# Reading the interface between a minibinder and a DUF4164 protein

The target is a DUF4164 domain-containing protein from Rhodospirillales, possibly just one domain of it. The site is a largely helical surface of mixed nonpolar and charged side chains, faced by a three-helix minibinder of 79 residues.

Target sequence: MERINGAMERLEQAIARLESAAESGEPSDELRAELAQARRDYAELSKVTGEIGEKLNNAIGRLKFVLDS

Starting binder: SNIIEHLENALAELKVLAERARHDAEIAAQAKEVVEIYISDIEELLSHAKDEEFKEQLEELKEEGEEFKEEVEELIAAQ

Structure prediction before any mutation:
């Protein structure tokens, strides 16, 4: 239903696997860094995706309004 | 929603709108501006993209956008 995109979905799954590994034991410093980086990558891509989608939709909507009026 | 699908639909809609604007240079110029936003948005996504498949899809869509921008420029010039 809410399909962010393949890349974001893959990041979500990677983050979930990293979180599970971190919770099941004492995660290494390397694993902690990987998880933190994956979370930052996901957050940034999600933010950009949302901003891009809204901006483009608004621009298209304005053009359509002009043509329909 | 899926950003690749969103961009695909946006470009398809822009093509329809530009055809409707074919004979109005002012509106065709506005369509060109929206195509430029489409391309700029893809460039910004590319600067954040790390997944190779995602990058390939964005590059293909950017190329389609650039080709379409040239078509719109030709429409404007023919006015």

All structures and binding effects here are computed, and none has been checked by experiment. Each variant mutates the parent, meaning the best binder design so far, and is compared with it.

## Contacts along the helices and loops

What happens when binder Ser1 to Asn, Val34 to Leu and Asp51 to Trp are combined?

Result: The variant is a much poorer predicted binder, with no reliable placement on the target. In the parent, Val34 rests against target Ala59, Ile60 and Leu63, and Asp51 forms a salt bridge with target Arg10. Extra bulk or lost charge could be responsible.

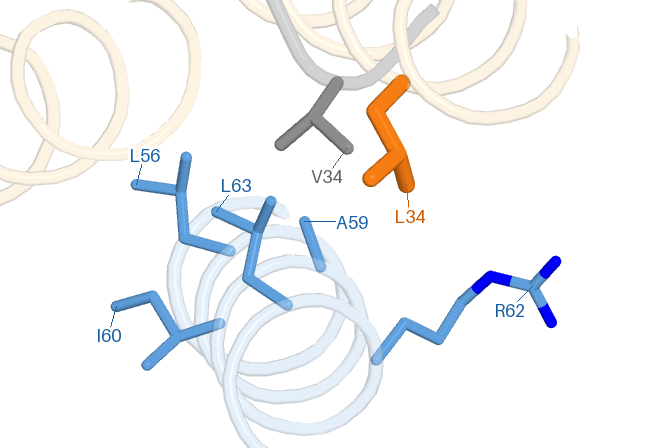
Binder Val34 to Leu near target Ala59, Ile60 and Leu63, with the old side chain gray, the new one orange and target residues blue. In every panel, a dashed line is a polar contact in that particular model; the discussion ignores those that don't recur across predictions.

How does the binder fare with His6 to Arg, Asp41 to Ala and His48 to Glu?

Result: It becomes a far poorer predicted binder, and its position is uncertain. Binder His6 originally hydrogen-bonds to target Asn57, binder Asp41 touches target Ile52, and binder His48 meets target Glu44 and Val48. Placing a glutamate beside target Glu44 may cause repulsion, though this mutation is not tested alone.

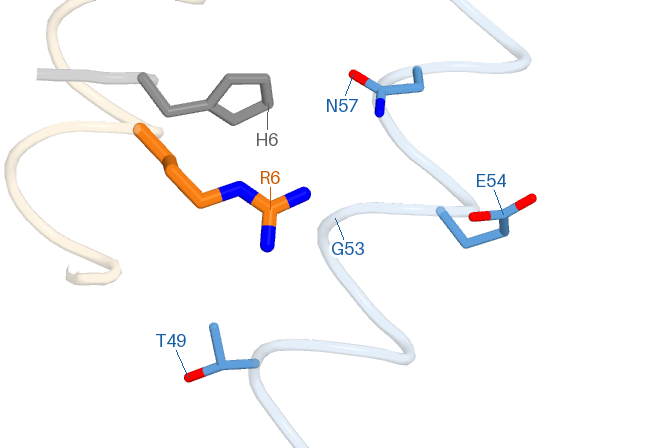
Binder His6 to Arg near target Gly53 and Asn57.

What follows from binder Arg20 to Tyr, Glu53 to Arg and Phe54 to Asn?

Result: A much poorer predicted binder emerges, without a dependable model of the complex. The mutations remove the charges that pair with target Asp68 and Arg10, along with the ring that touches target Ala7. Any of these losses might matter.

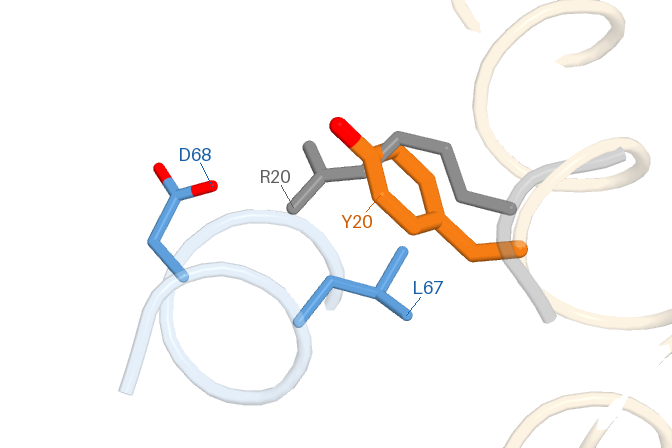
Binder Arg20 to Tyr, overlaid on the parent's pose, beside target Leu67 and Asp68.

What does binder Ile3 to Ser do alone?

Result: This mutation makes a far poorer predicted binder, whose placement is unresolved. The parent's Ile3 lies against target Asn5 and Thr49. Small, polar serine probably cannot supply the same packing.

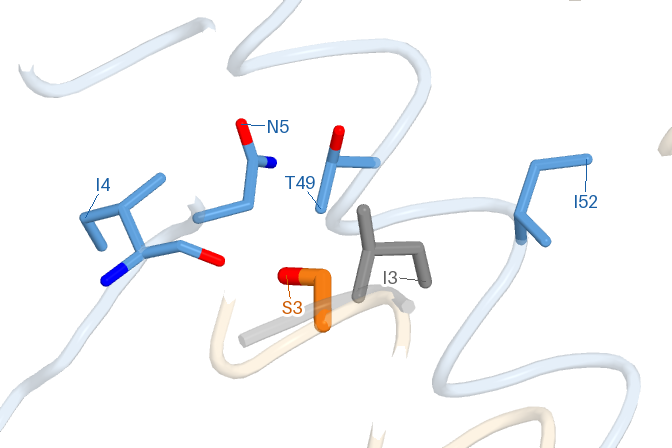
Binder Ile3 to Ser, overlaid on the parent's pose, near target Asn5 and Thr49.

How do binder Ala10 to His, Leu17 to Tyr and Phe54 to Met act together?

Result: They give a much poorer predicted binder with no trustworthy pose. In the parent, Ala10 faces target Leu56, Leu17 nestles among target Leu63, Lys64 and Leu67, and Phe54 touches target Ala7. The larger, more polar rings at binder positions 10 and 17 may fit badly.

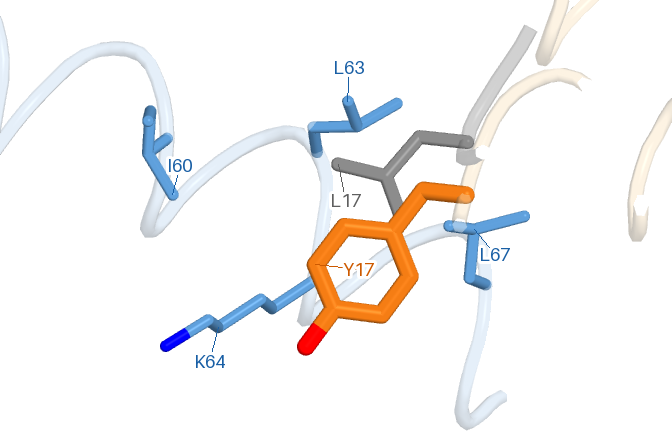
Binder Leu17 to Tyr among target Leu63, Lys64 and Leu67.

What is the effect of binder Ala10 to Val?

Result: The variant is a far poorer predicted binder and cannot be placed reliably. Valine is nonpolar like alanine, so the likely difficulty is its branched shape, which may crowd target Leu56 or suit the helix less well.

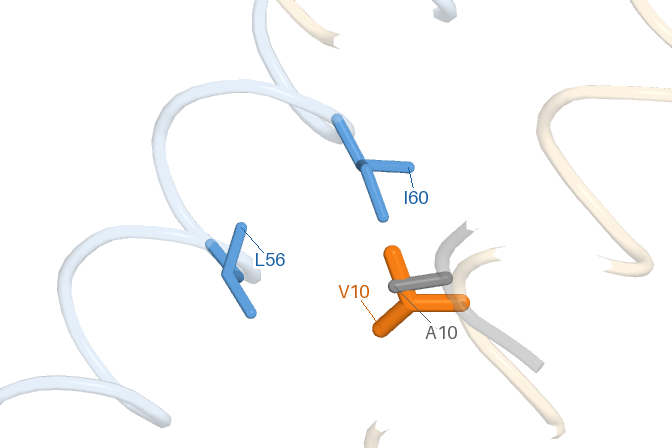
Binder Ala10 to Val beside target Leu56 and Ile60.

## Around target Glu51, Lys55 and Lys64

What comes of binder Glu44 to Arg?

Result: This is a better predicted binder, and it replaces the starting design as the parent. The old glutamate touches target Val48 and Ile52 but sits close to the negative target Glu51. Arginine keeps the Val48 contact and forms a salt bridge with Glu51, apparently turning repulsion into attraction. Elsewhere, binder Val34 loses contact with target Ile60.

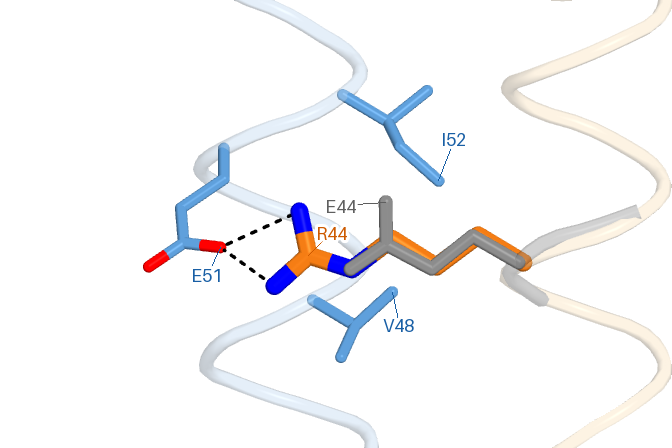
Binder Glu44 to Arg near target Val48, Glu51 and Ile52.

How does binder Glu13 to Asp compare with this parent?

Result: It is a much poorer predicted binder. The shorter aspartate keeps the salt bridge to target Lys64 but no longer reaches target Ile60, and binder Arg20 loses its packing and backbone hydrogen bond with target Leu67. In this parent, preserving charge alone seems insufficient.

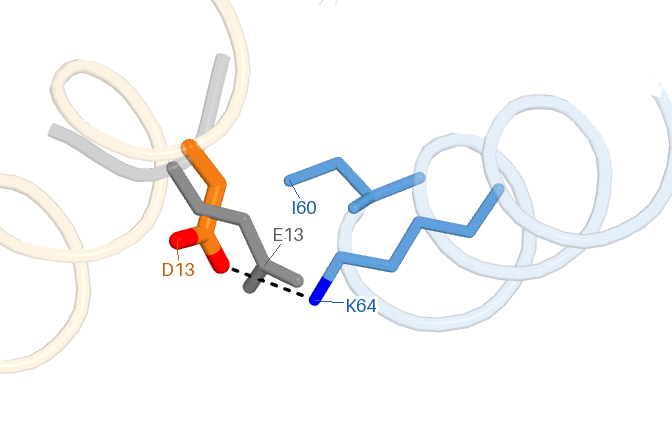
Binder Glu13 to Asp beside target Ile60 and Lys64.

What happens with binder Ile37 to Tyr?

Result: Tyrosine makes a far poorer predicted binder. Both side chains lie against target Lys55, so the contacts do not explain the difference.

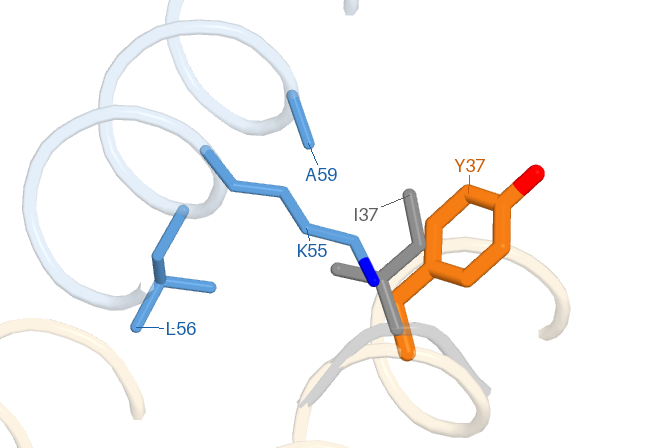
Binder Ile37 to Tyr near target Lys55, Leu56 and Ala59.

## The ends and center of the interface

What do binder Ser1 to His, His6 to Gln and Glu53 to Gln produce?

Result: The combination is a much poorer predicted binder of uncertain orientation. The parent's Ser1 has no stable contact, its His6 hydrogen-bonds to target Asn57, and its Glu53 pairs with target Arg10. These contacts do not single out a cause.

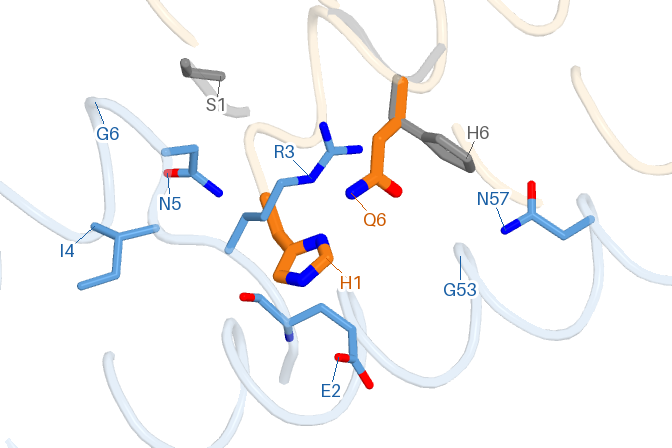
Binder Ser1 to His and His6 to Gln, overlaid on the parent's pose, with target Glu2, Arg3 and Asn57.

How does the binder respond to Arg20 to Leu, Ala21 to Thr and Leu45 to His?

Result: It is a far poorer predicted binder, lacking a credible pose. Leucine cannot reproduce the bonds from binder Arg20 to target Asp68 and the Leu67 backbone, and histidine may suit target Val48 and Ile52 less well than binder Leu45 does. The parent's Ala21 only grazes target Leu67.

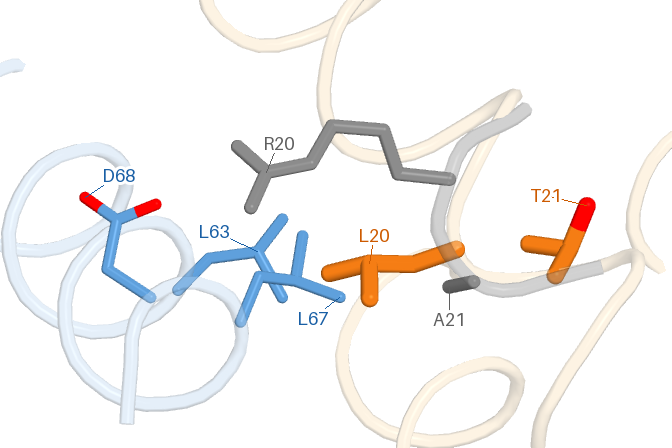
Binder Arg20 to Leu and Ala21 to Thr, overlaid on the parent's pose, near target Leu67 and Asp68.

What does binder Tyr38 to Arg change?

Result: The design becomes a much poorer predicted binder, with its placement in doubt. The parent's ring lies against target Leu56, and a flexible, charged side chain is probably a poor partner for that nonpolar surface.

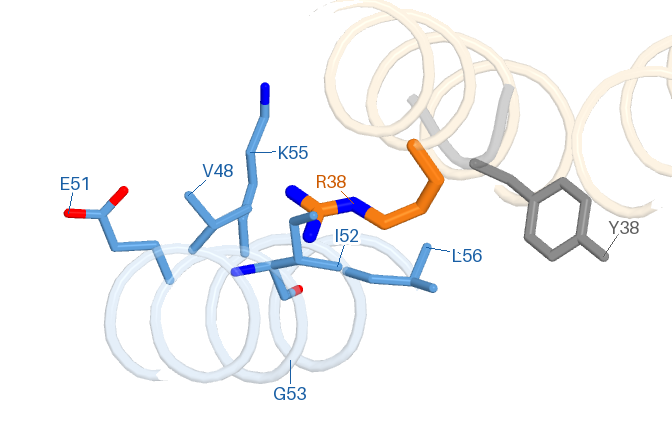
Binder Tyr38 to Arg, overlaid on the parent's pose, near target Ile52, Lys55 and Leu56.

What is the joint effect of binder Leu17 to Tyr, Gln30 to Asn, Tyr38 to His and Glu53 to Arg?

Result: Together they make a far poorer predicted binder with no reliable pose. Binder positions 17 and 38 become more polar where the parent meets target leucines, and the new arginine may repel target Arg10. Binder Gln30 has little contact to lose.

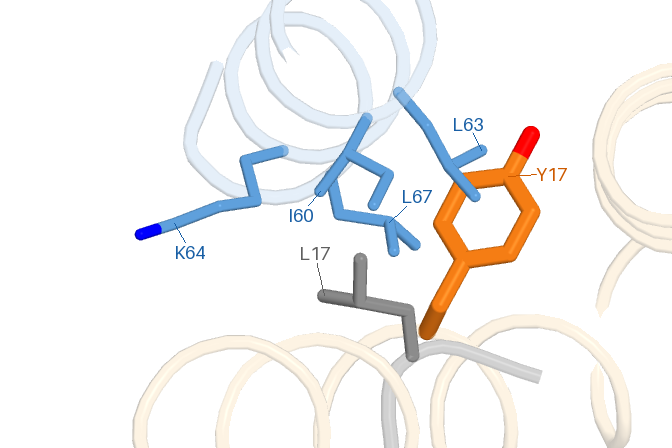
Binder Leu17 to Tyr, overlaid on the parent's pose, among target Leu63, Lys64 and Leu67.

How does binder Asn2 to Lys fare?

Result: This variant is a much poorer predicted binder, and its contacts cannot be established. The parent's Asn2 sits in a loop against target Asn5. A longer, positive side chain might be unwelcome near target Arg3, but that is conjecture.

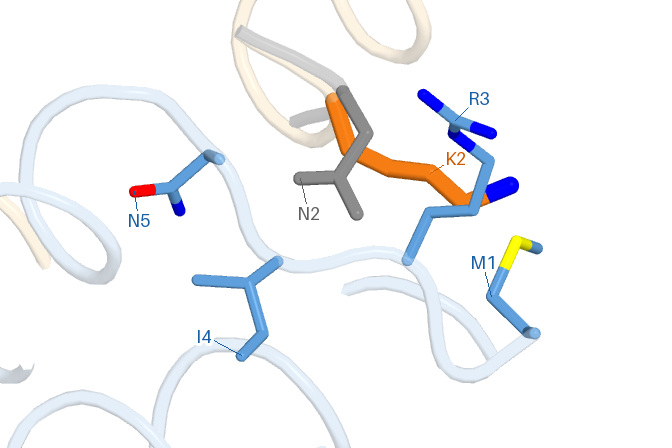
Binder Asn2 to Lys near target Arg3 and Asn5.

What follows from binder Arg20 to Glu, Asp41 to Ala and Ala49 to Asp?

Result: The outcome is a far poorer predicted binder with an unresolved pose. Reversing the charge at binder position 20 would set one acid against another, target Asp68. The other mutations may contribute: binder Asp41 touches target Ile52, although binder Ala49 has no consistent contact.

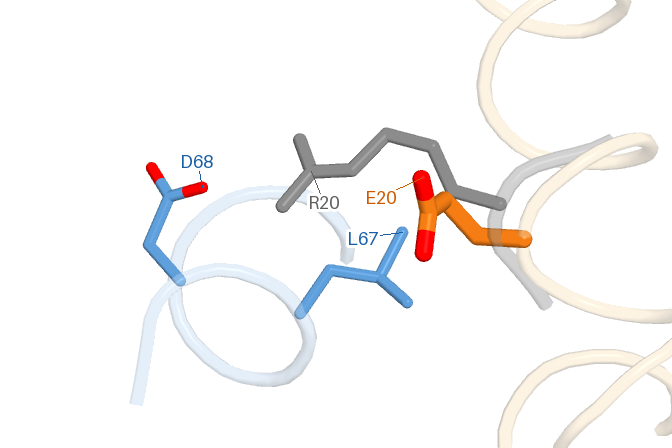
Binder Arg20 to Glu, overlaid on the parent's pose, beside target Leu67 and Asp68.

## Around target Leu63 and Arg10

What happens with binder Gln30 to Phe, Asp41 to Ser, Glu53 to Ile and Gln57 to Glu?

Result: The variant is a better predicted binder, and all four mutations enter the parent. Binder Phe30 rests on target Arg62 and Leu63, where glutamine only brushes the surface. Binder Ser41 still touches target Ile52, binder Ile53 trades a salt bridge with target Arg10 for packing, and binder position 57 remains without steady contact.

Elsewhere, binder His6, Ala31 and Val34 gain contacts with target Gly53, Leu63 and Ile60, respectively, while binder Leu45 loses target Val48. No single mutation can take the credit.

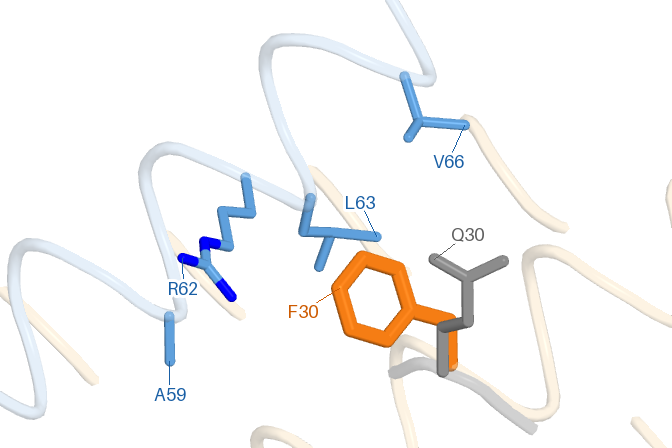
Binder Gln30 to Phe near target Arg62, Leu63 and Val66.

How do binder Leu17 to Arg, Arg44 to His, Asp51 to Glu and Phe54 to Tyr affect this parent?

Result: They yield a much poorer predicted binder that cannot be positioned with confidence. Plausible causes include a charge between target Leu63 and Leu67 and loss of the salt bridge to target Glu51. The other two mutations alter the partners of target Arg10, Ala7 and Leu45.

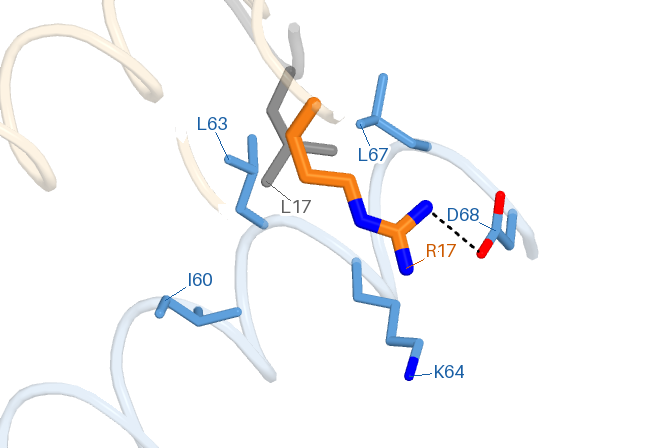
Binder Leu17 to Arg among target Leu63, Lys64 and Leu67.

What comes of binder Glu13 to Asp with Ala28 to Leu and Val35 to Ile?

Result: This is a comparable predicted binder, so the parent stays. Binder position 13 loses steady contact with target Ile60 and Lys64, positions 28 and 35 have none before or after, and binder Phe30 gains target Val66. The cost of Glu13 to Asp therefore seems to depend on the surrounding sequence.

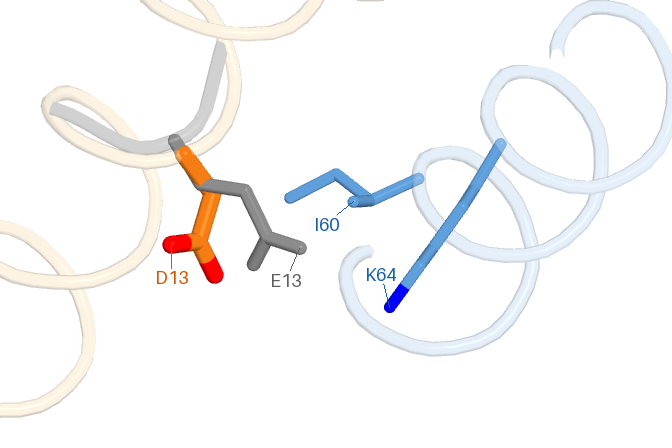
Binder Glu13 to Asp with target Ile60 and Lys64.

What do binder His6 to Lys, Phe30 to Gln and Tyr38 to Phe do together?

Result: They make a better predicted binder, which becomes the parent. Binder Lys6 gives up histidine's contacts with target Gly53 and Asn57, the restored Gln30 only skims target Leu63 and Val66, and binder Val34 loses target Ile60. Binder Phe38 stays against target Leu56. Removing tyrosine's hydroxyl may suit that nonpolar neighbor, but the mutation is not isolated, and the contacts alone do not explain the gain.

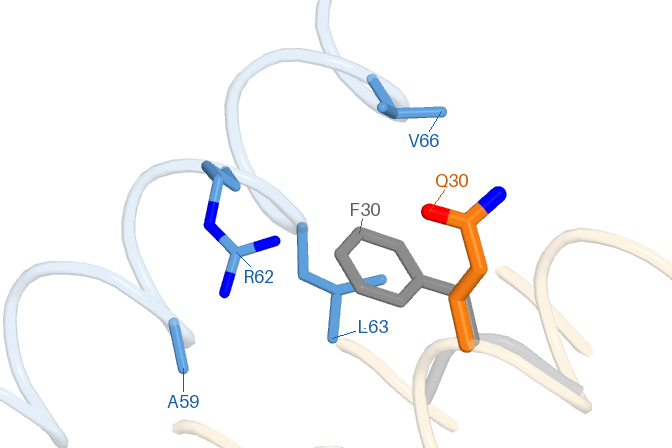
Binder Phe30 to Gln near target Arg62, Leu63 and Val66.

## The whole interface

This last variant is the best overall and a far better predicted binder than the start. It carries His6 to Lys, Tyr38 to Phe, Asp41 to Ser, Glu44 to Arg, Glu53 to Ile and Gln57 to Glu.

Final binder: SNIIEKLENALAELKVLAERARHDAEIAAQAKEVVEIFISSIERLLSHAKDEIFKEELEELKEEGEEFKEEVEELIAAQ

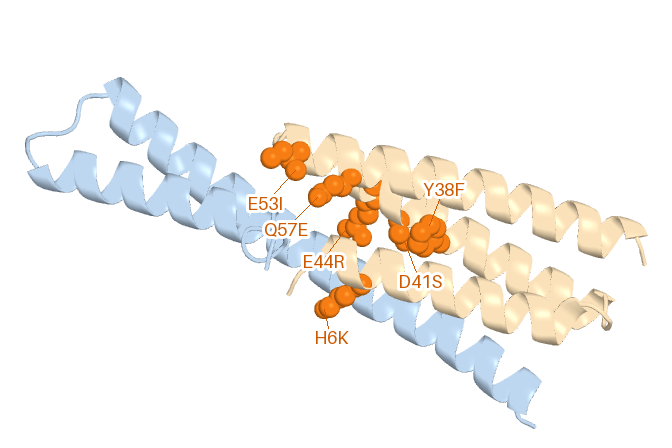
The final complex, with the target pale blue, the binder pale orange and side chains that differ from the start as orange spheres.

The predictions favor a nonpolar binder stripe of Leu14, Leu17, Ile27, Val34, Phe38 and Leu45, covering the target helix from Ile52 to Leu67. Single mutations also support keeping binder Asn2, Ile3, Ile37 and a small Ala10.

Around that stripe, they favor complementary charges. The clearest case is binder Arg44 opposite target Glu51. Binder Arg20, Lys50 and Asp51 pair with target Asp68, Asp41 and Arg10, respectively, while the value of binder Glu13 beside target Lys64 appears to depend on context.

The models argue against an acid facing target Glu51, arginine at binder position 38 and extra bulk at position 10. Less directly, since the evidence comes from combined mutations, they also discourage replacing binder Leu17 or Arg20.